# Designing a minibinder for the bacterial phosphocarrier protein HPr

Target, HPr: MGRTKSSELEIVNPLGLHARAAAKLVGLANKYESEVWIGKDGQEVNGKSILGVLMLACGQGSRISLRVEGKDADKAHGALADLVGAGFGEI

Starting binder: GEESFIDEVFEMVDEMFFEALAELGFDDGGDGDTLDDDDRDALDDLLDAADEFADFLRRGGRDDPREVRRKAQEFKREARRVLARIA

The predicted pose of the binder on its target:
Amino acid sequence: MGRTKSSELEIVNPLGLHARAAAKLVGLANKYESEVWIGKDGQEVNGKSILGVLMLACGQGSRISLRVEGKDADKAHGALADLVGAGFGEI
Amino acid sequence: GEESFIDEVFEMVDEMFFEALAELGFDDGGDGDTLDDDDRDALDDLLDAADEFADFLRRGGRDDPREVRRKAQEFKREARRVLARIA
């Protein structure tokens, strides 16, 4: 049985989760075995899918949920939360 | 089914996108991805194509499988053009 780690995060960079930021998020998520789910406004998308993530259209100040499930969930969640909190390297 | 077709389209787009990112060296979420101008332009072109497809899907386009197929073919052509340029 894998672990589940969930939190709520805020998008802090001016351009938000635009295409390049989305690519960074998806690329990092795909390095881990755990499932990654990103939610906004009651909708969840696969955090390993570039189309899924782009469809969220999150701007600066958006609050998202990050839910990670799997045996490396703690590591994956930590890395992804750190990337989001760092504004995808754009701040 | 149509739901399976949409899943296959997402998988195809994701596979092509990751192939392109790997060719560009933008595959690990790294801290200092400093692409040269040509590679940055290629990445931007690919991201624009993905963003256009995502926008189409957000506007309800996923409810029309023929339109999804047509948009998927458009993305595929653009991605192949970008991949050929950087390969």

Every structure here, and every verdict on whether a change strengthens, weakens or maintains binding, is computed rather than measured.

## The loop and first helix

What does F26->Y/L43->A do to the starting binder? The pair is predicted to be neutral and is not kept. Binder F26, in a loop, rests against HPr's A23 and K24. Tyrosine keeps A23 but trades K24 for a hydrogen bond to HPr's R20, perhaps an even exchange. L43 only grazed that arginine, so alanine has little contact to lose.

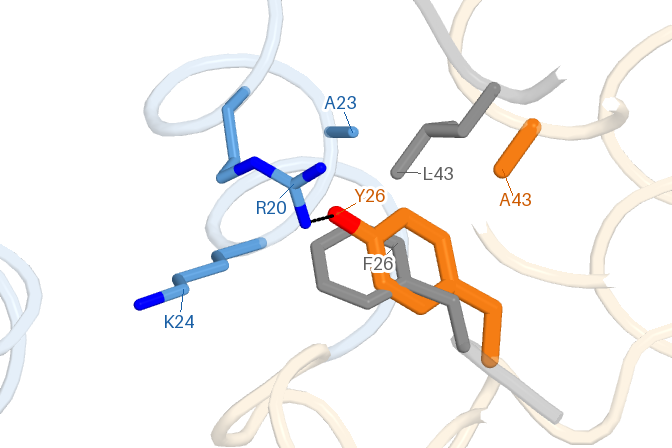
F26->Y/L43->A beside target R20, A23 and K24, with old side chains gray, new ones orange and target residues blue. Here and below, any dashes link polar atoms that lie close in one sampled model; the text counts only contacts that most of the models share.

How does G32->E fare in the same loop? It is expected to help, and is carried forward. Glycine made no lasting contact, whereas glutamate lies against HPr's R20 and forms a salt bridge with it. That pairing of opposite charges is the likely source of the gain.

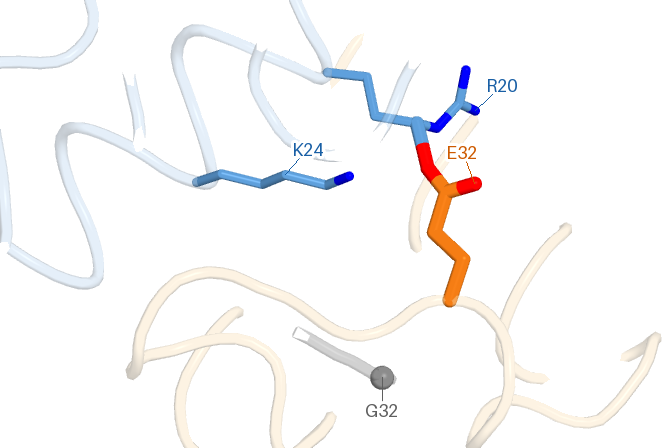
G32->E near target R20 and K24, with the old binder superimposed on the new pose.

What happens when three phenylalanines are replaced in F10->K/F17->L/F26->L? The predicted result is a tie, so the best design so far stands. In the first helix, K10 keeps HPr's L51 but loses M55, and L17 keeps HPr's I50 but loses A23. The loop's L26 falls out of contact. New contacts may compensate: binder F18 moves from HPr's N30 to V26 and I50, and binder D51 hydrogen-bonds to the backbone of HPr's A19.

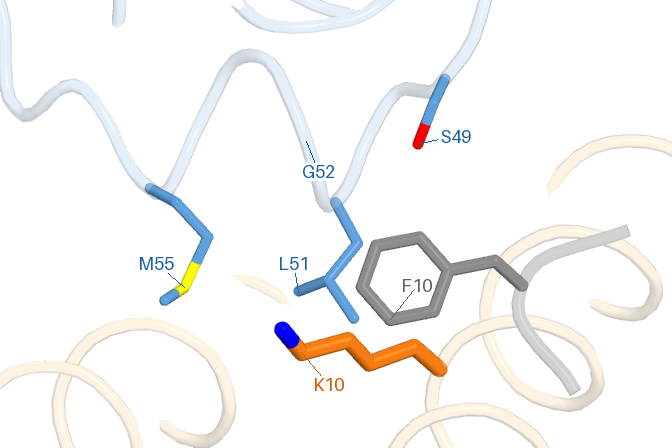
F10->K beside target S49, L51, G52 and M55.

And D14->N/A54->G, with one mutation in each of the first two helices? This pair outperforms in silico, and both mutations stay. D14 hydrogen-bonded to HPr's S49 and the backbone of I50. Asparagine, whose amide can donate hydrogen bonds as well as accept them, engages the backbone at both K48 and I50. Glycine loosens the contact A54 had with HPr's L54. Elsewhere, binder F10 gains HPr's G52 and F18 settles on V26 and G27, while binder L21 and F26 pull away from A23. The binder may be seating itself differently, but neither mutation can be credited alone.

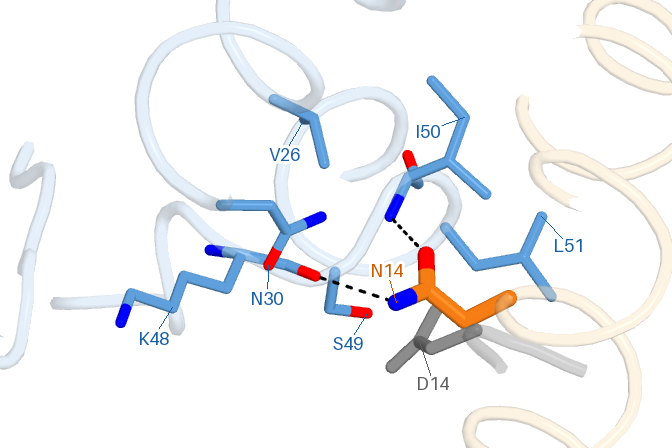
D14->N with target V26, N30, K48, S49, I50 and L51.

## The helices against HPr's hydrophobic surface

Does A50->L, in the second helix, make a difference? It is predicted to leave binding about the same and is set aside. Alanine only brushed HPr's A19, L51 and L54, while leucine sits firmly against A19, I50 and L54. The contacts do not explain why this fuller fit earns nothing.

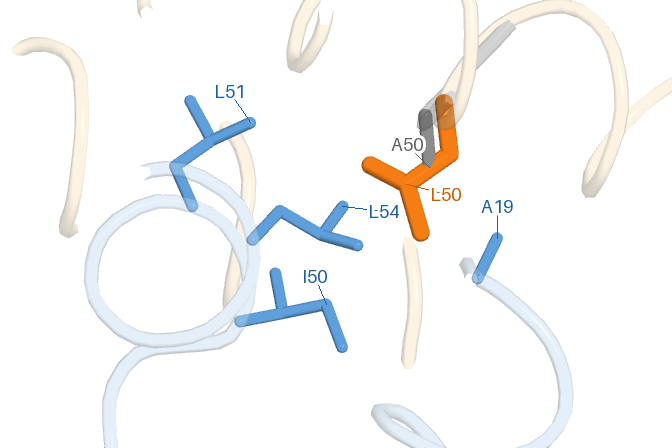
A50->L among target A19, I50, L51 and L54.

What about shortening two leucines with L21->V/L47->V? This is predicted to destabilize the complex badly. V21 gives up a faint contact with HPr's A23, and V47 still reaches HPr's A19 but no longer R20. Binder F10 also loses HPr's G52. Valine is both shorter and less at home in a helix than leucine, and either property could contribute.

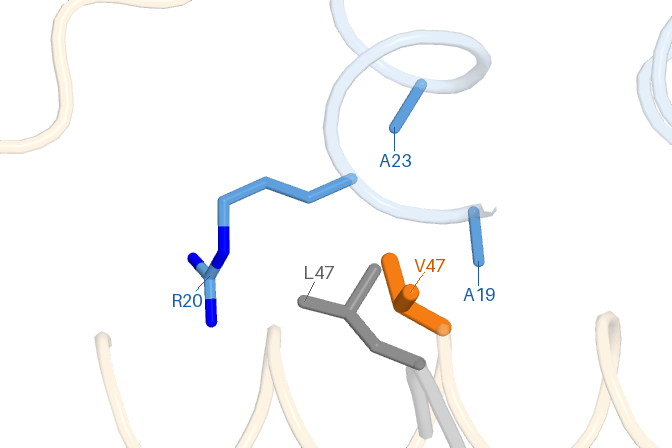
L47->V beside target A19, R20 and A23.

How does the binder respond to F10->A/V82->I? It underperforms by a wide margin in silico. F10 covered HPr's L51, G52 and M55, whereas alanine merely skims S49 and L51. Position 82, in the third helix, is out of contact either way. Lost hydrophobic cover is a plausible cause, though an effect of I82 on the fold cannot be excluded.

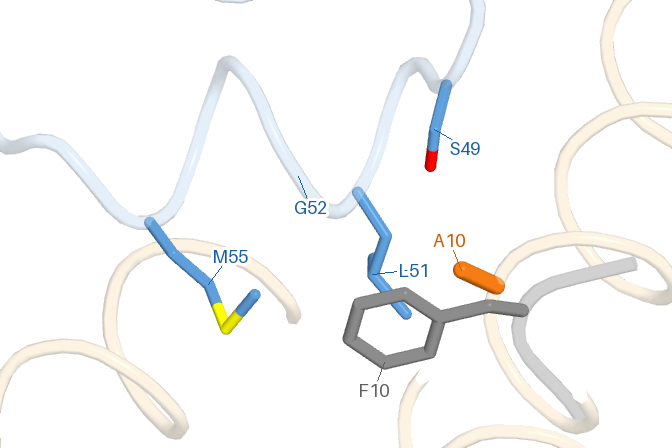
F10->A facing target S49, L51, G52 and M55.

What comes of F10->K/F53->M? The pair is expected to hurt. Lysine stays on HPr's L51, presumably through its hydrocarbon stem, but lets go of G52 and M55. M53, in the second helix, touches L51 just as the phenylalanine did. Since F10->K also appeared in a neutral trial, its effect may depend on the surrounding residues.

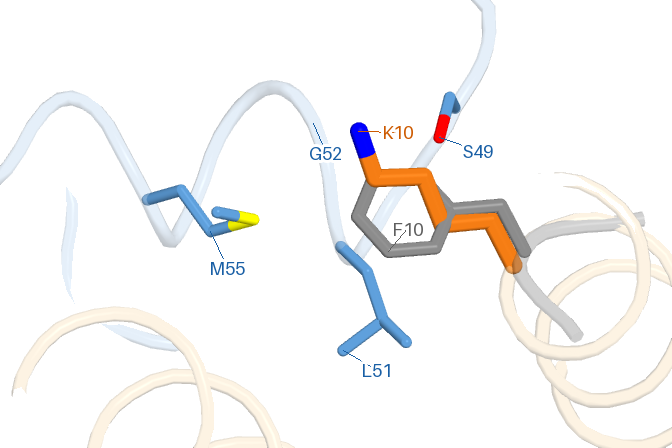
F10->K with target S49, L51, G52 and M55.

What does F18->E do by itself? It is predicted to be strongly deleterious. The ring lay over HPr's V26 and G27, and glutamate offers a hydrogen bond to N30 instead. Binder N14 also shifts from HPr's K48 backbone to S49. A charged group appears to be a poor substitute for a broad hydrophobic face on this nonpolar stretch of helix.

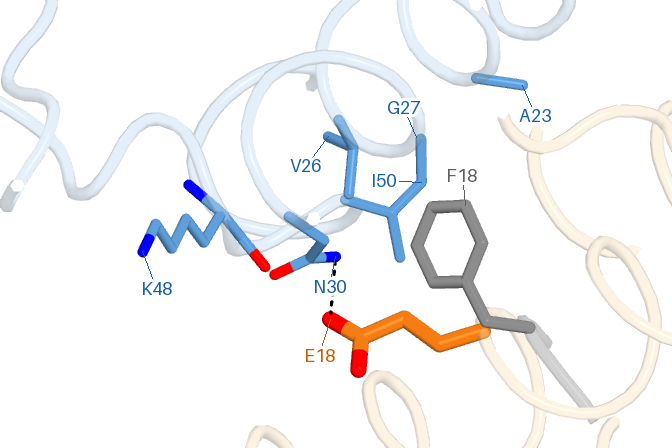
F18->E amid target A23, V26, G27, N30, K48 and I50.

How do E11->A/F17->L work together? They underperform in silico, leaving the best design so far unchanged. Position 11 has no lasting target contact with either side chain. L17 holds HPr's I50 but loses A23, its neighbor F18 comes off V26 and G27, and N14 trades HPr's K48 for S49 and L51. F17->L was tolerated in another combination, so the wider rearrangement may matter more than the missing ring.

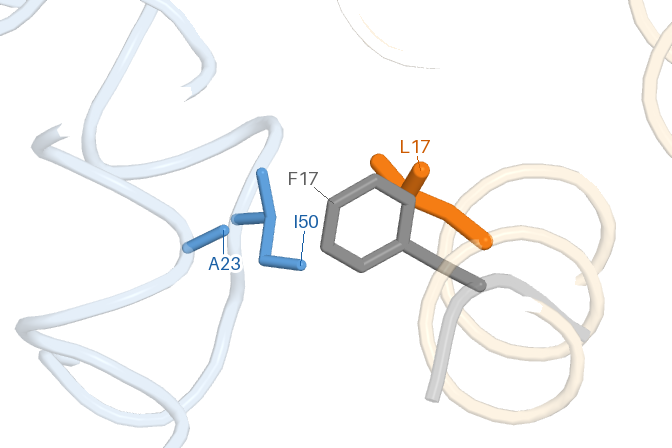
F17->L next to target A23 and I50.

What is the effect of A20->V/A50->L? The combination is predicted to be beneficial and becomes the best design so far. L50 rests on HPr's I50, where alanine had only light contacts nearby, and binder F18 picks up HPr's N30. Position 20, in the first helix, stays clear of the target. Because A50->L alone was neutral, the gain seems to need V20, perhaps through packing within the binder.

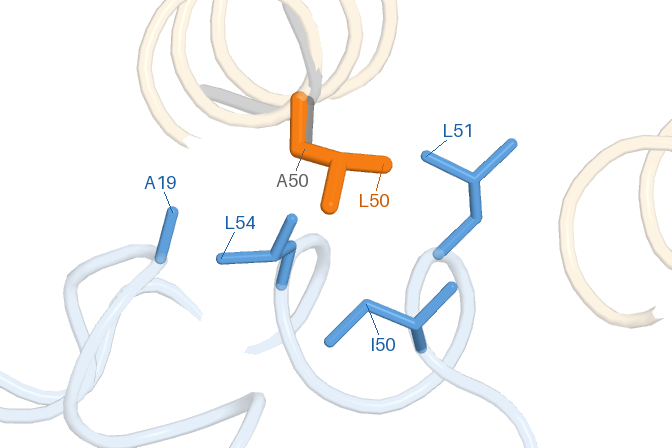
A50->L with target A19, I50, L51 and L54.

## Around HPr's R20 and the neighboring patches

What follows from the two tyrosines of V13->Y/E32->Y? They are expected to hurt severely. Y32 lies against HPr's R20 and K24 but cannot make the glutamate's salt bridge, and a new bridge from binder D33 to K24 does not rescue the design. Y13 touches HPr's L51 as valine did, while binder L57 and R62 lose HPr's L51 and M55, respectively. Both the missing charge and crowding at position 13 are plausible causes.

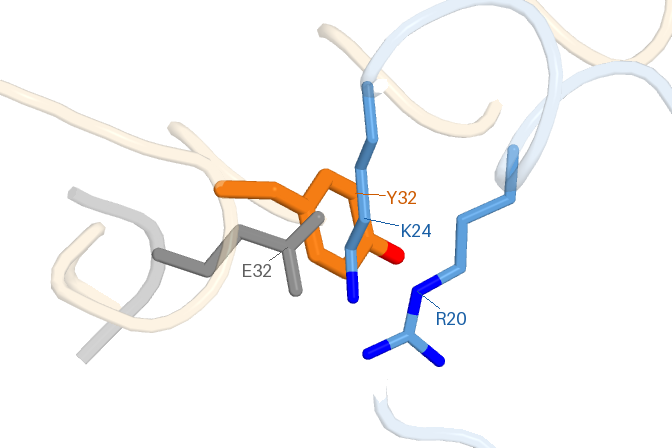
E32->Y beside target R20 and K24.

Where does F17->Q/R40->A leave the design? It performs about equally in silico and is not adopted. Glutamine keeps HPr's I50 but gives up the ring's contacts with A23 and V26. Neither residue at position 40, in the second helix, holds on to the target, though binder E32 now lies more closely against HPr's R20. Removing a positive charge near that arginine might offset the loss at position 17.

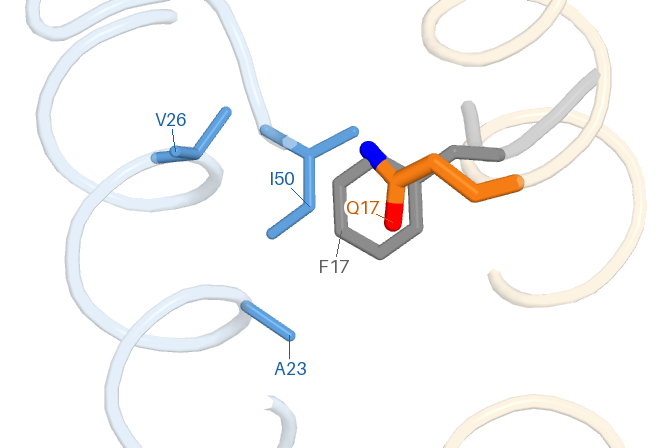
F17->Q with target A23, V26 and I50.

And R40->E/D44->Y, both in the second helix? A large loss of stability is predicted for the complex. D44 formed a salt bridge with HPr's R20, which tyrosine replaces with packing and a hydrogen bond. E40 makes no lasting contact, so it does not restore the bridge. The result suggests that R20 prefers a well-placed acid, although the two mutations are not separated.

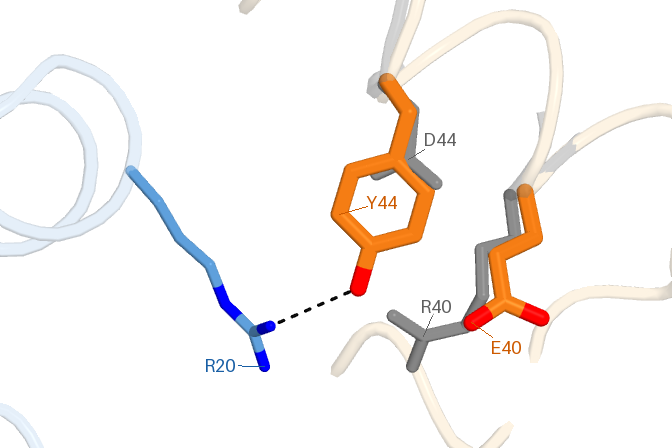
R40->E/D44->Y near target R20.

What does V13->F/D51->I/R58->P bring? The trio is predicted to be highly deleterious, and no reliable bound structure emerges, so its contacts are unknown. Previously, V13 touched HPr's L51, D51 hydrogen-bonded to the backbone of HPr's A19, and R58 bonded to the backbone of HPr's L54 while lying on M55 and A57. Isoleucine and proline cannot make those side-chain bonds, and proline may also distort the second helix.

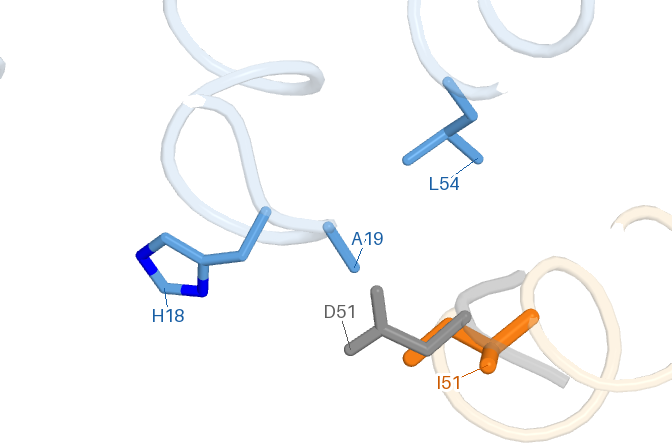
D51->I with target H18, A19 and L54.

How does exchanging three acids in E32->D/D44->Q/D51->M turn out? It is expected to hurt. Both salt bridges to HPr's R20 vanish: D32 seems too short to reach, and uncharged Q44 only grazes it. M51 nestles against HPr's H18, A19 and L54 but forfeits the backbone hydrogen bond. Binder F10, F18 and R62 lose contacts too. The added hydrophobic packing apparently cannot repay these losses.

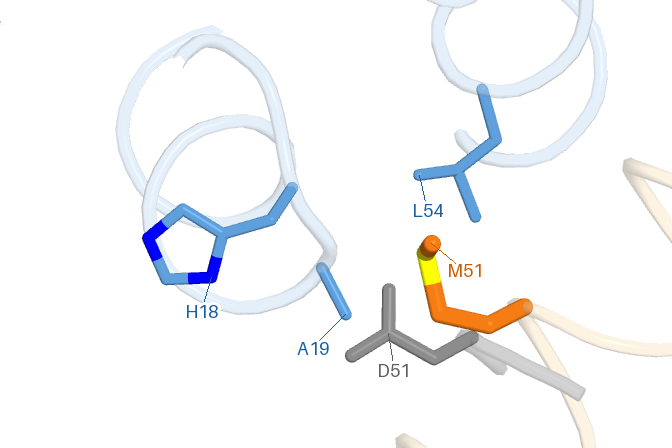
D51->M among target H18, A19 and L54.

## The binder's N-terminal end and loop

What happens with E3->A/F10->K/V13->A? The set is predicted to stabilize the complex, and all three mutations are kept. Position 3, near the chain's start, is out of contact before and after. K10 only skims the HPr patch that phenylalanine covered, while A13 still touches HPr's L51. The contacts do not account for the gain. A smaller residue at 13 may suit lysine at 10, or losing E3's charge may help.

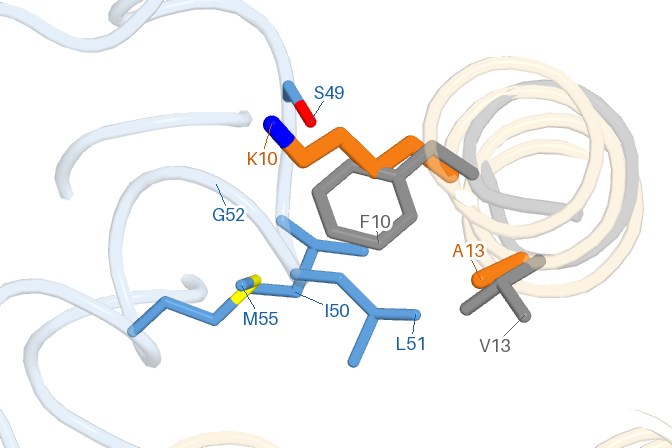
F10->K/V13->A beside target S49, I50, L51, G52 and M55.

What do G30->Y/P65->E contribute? They outperform in silico and are retained. Where the loop's glycine made no lasting contact, tyrosine lies across HPr's A23 and K24, and binder D28 regains a hydrogen bond from its backbone to HPr's K31. Position 65, in the third helix, remains away from the target. The new ring is the more visible explanation, but replacing proline could also benefit that helix.

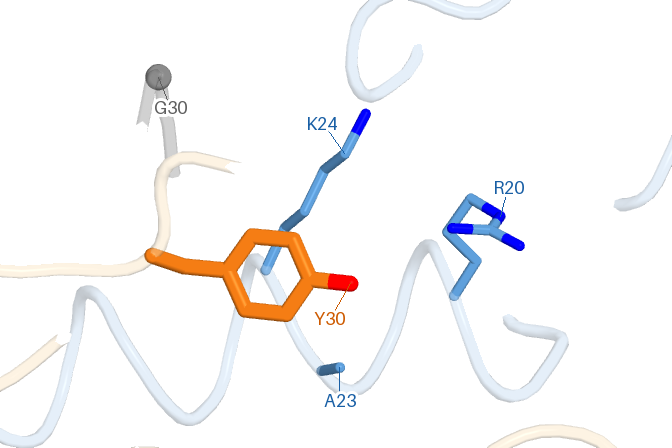
G30->Y near target R20, A23 and K24, with the old binder superimposed on the new pose.

## The whole interface

The best design overall carries E3->A/F10->K/V13->A/D14->N/A20->V/G30->Y/G32->E/A50->L/A54->G/P65->E. It far outperforms the starting binder in silico, and its interface is predicted with confidence.

Its sequence: GEASFIDEVKEMANEMFFEVLAELGFDDGYDEDTLDDDDRDALDDLLDALDEFGDFLRRGGRDDEREVRRKAQEFKREARRVLARIA

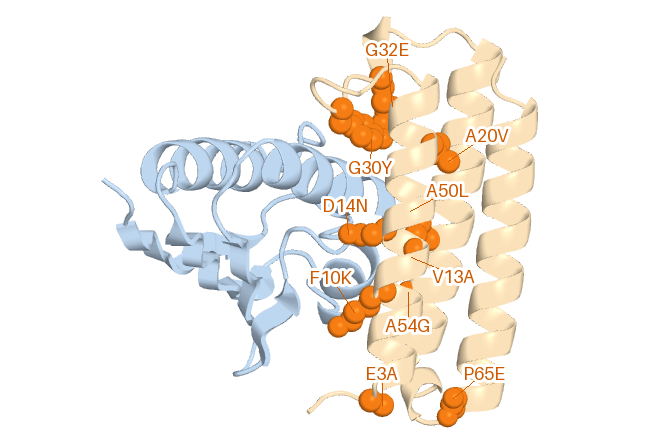
The final complex, with HPr pale blue, the binder pale orange and side chains that differ from the start as orange spheres.

The predictions favor acids around HPr's R20, supplied by binder E32 and D44, with L47 packed alongside. They also favor hydrophobic cover for HPr's I50, L51, L54 and M55, provided by binder A13, L50, F53 and L57. On the HPr helix running from A23 to N30, the preferred design places aromatic rings: binder F17, F18 and Y30. F18 has the clearest support, while position 17 is more forgiving. Binder N14, D51 and R58 add polar side chains that hydrogen-bond to HPr's backbone.

The clearest thing to avoid is an acid at binder position 18. Combined mutations also argue, less directly, against removing the salt bridges to HPr's R20, bulky rings at 13, valines at 21 and 47, and proline at 58. Position 10 depends on context, with lysine favored only alongside A3 and A13, so even a well-packed residue is best judged together with the rest of the binder.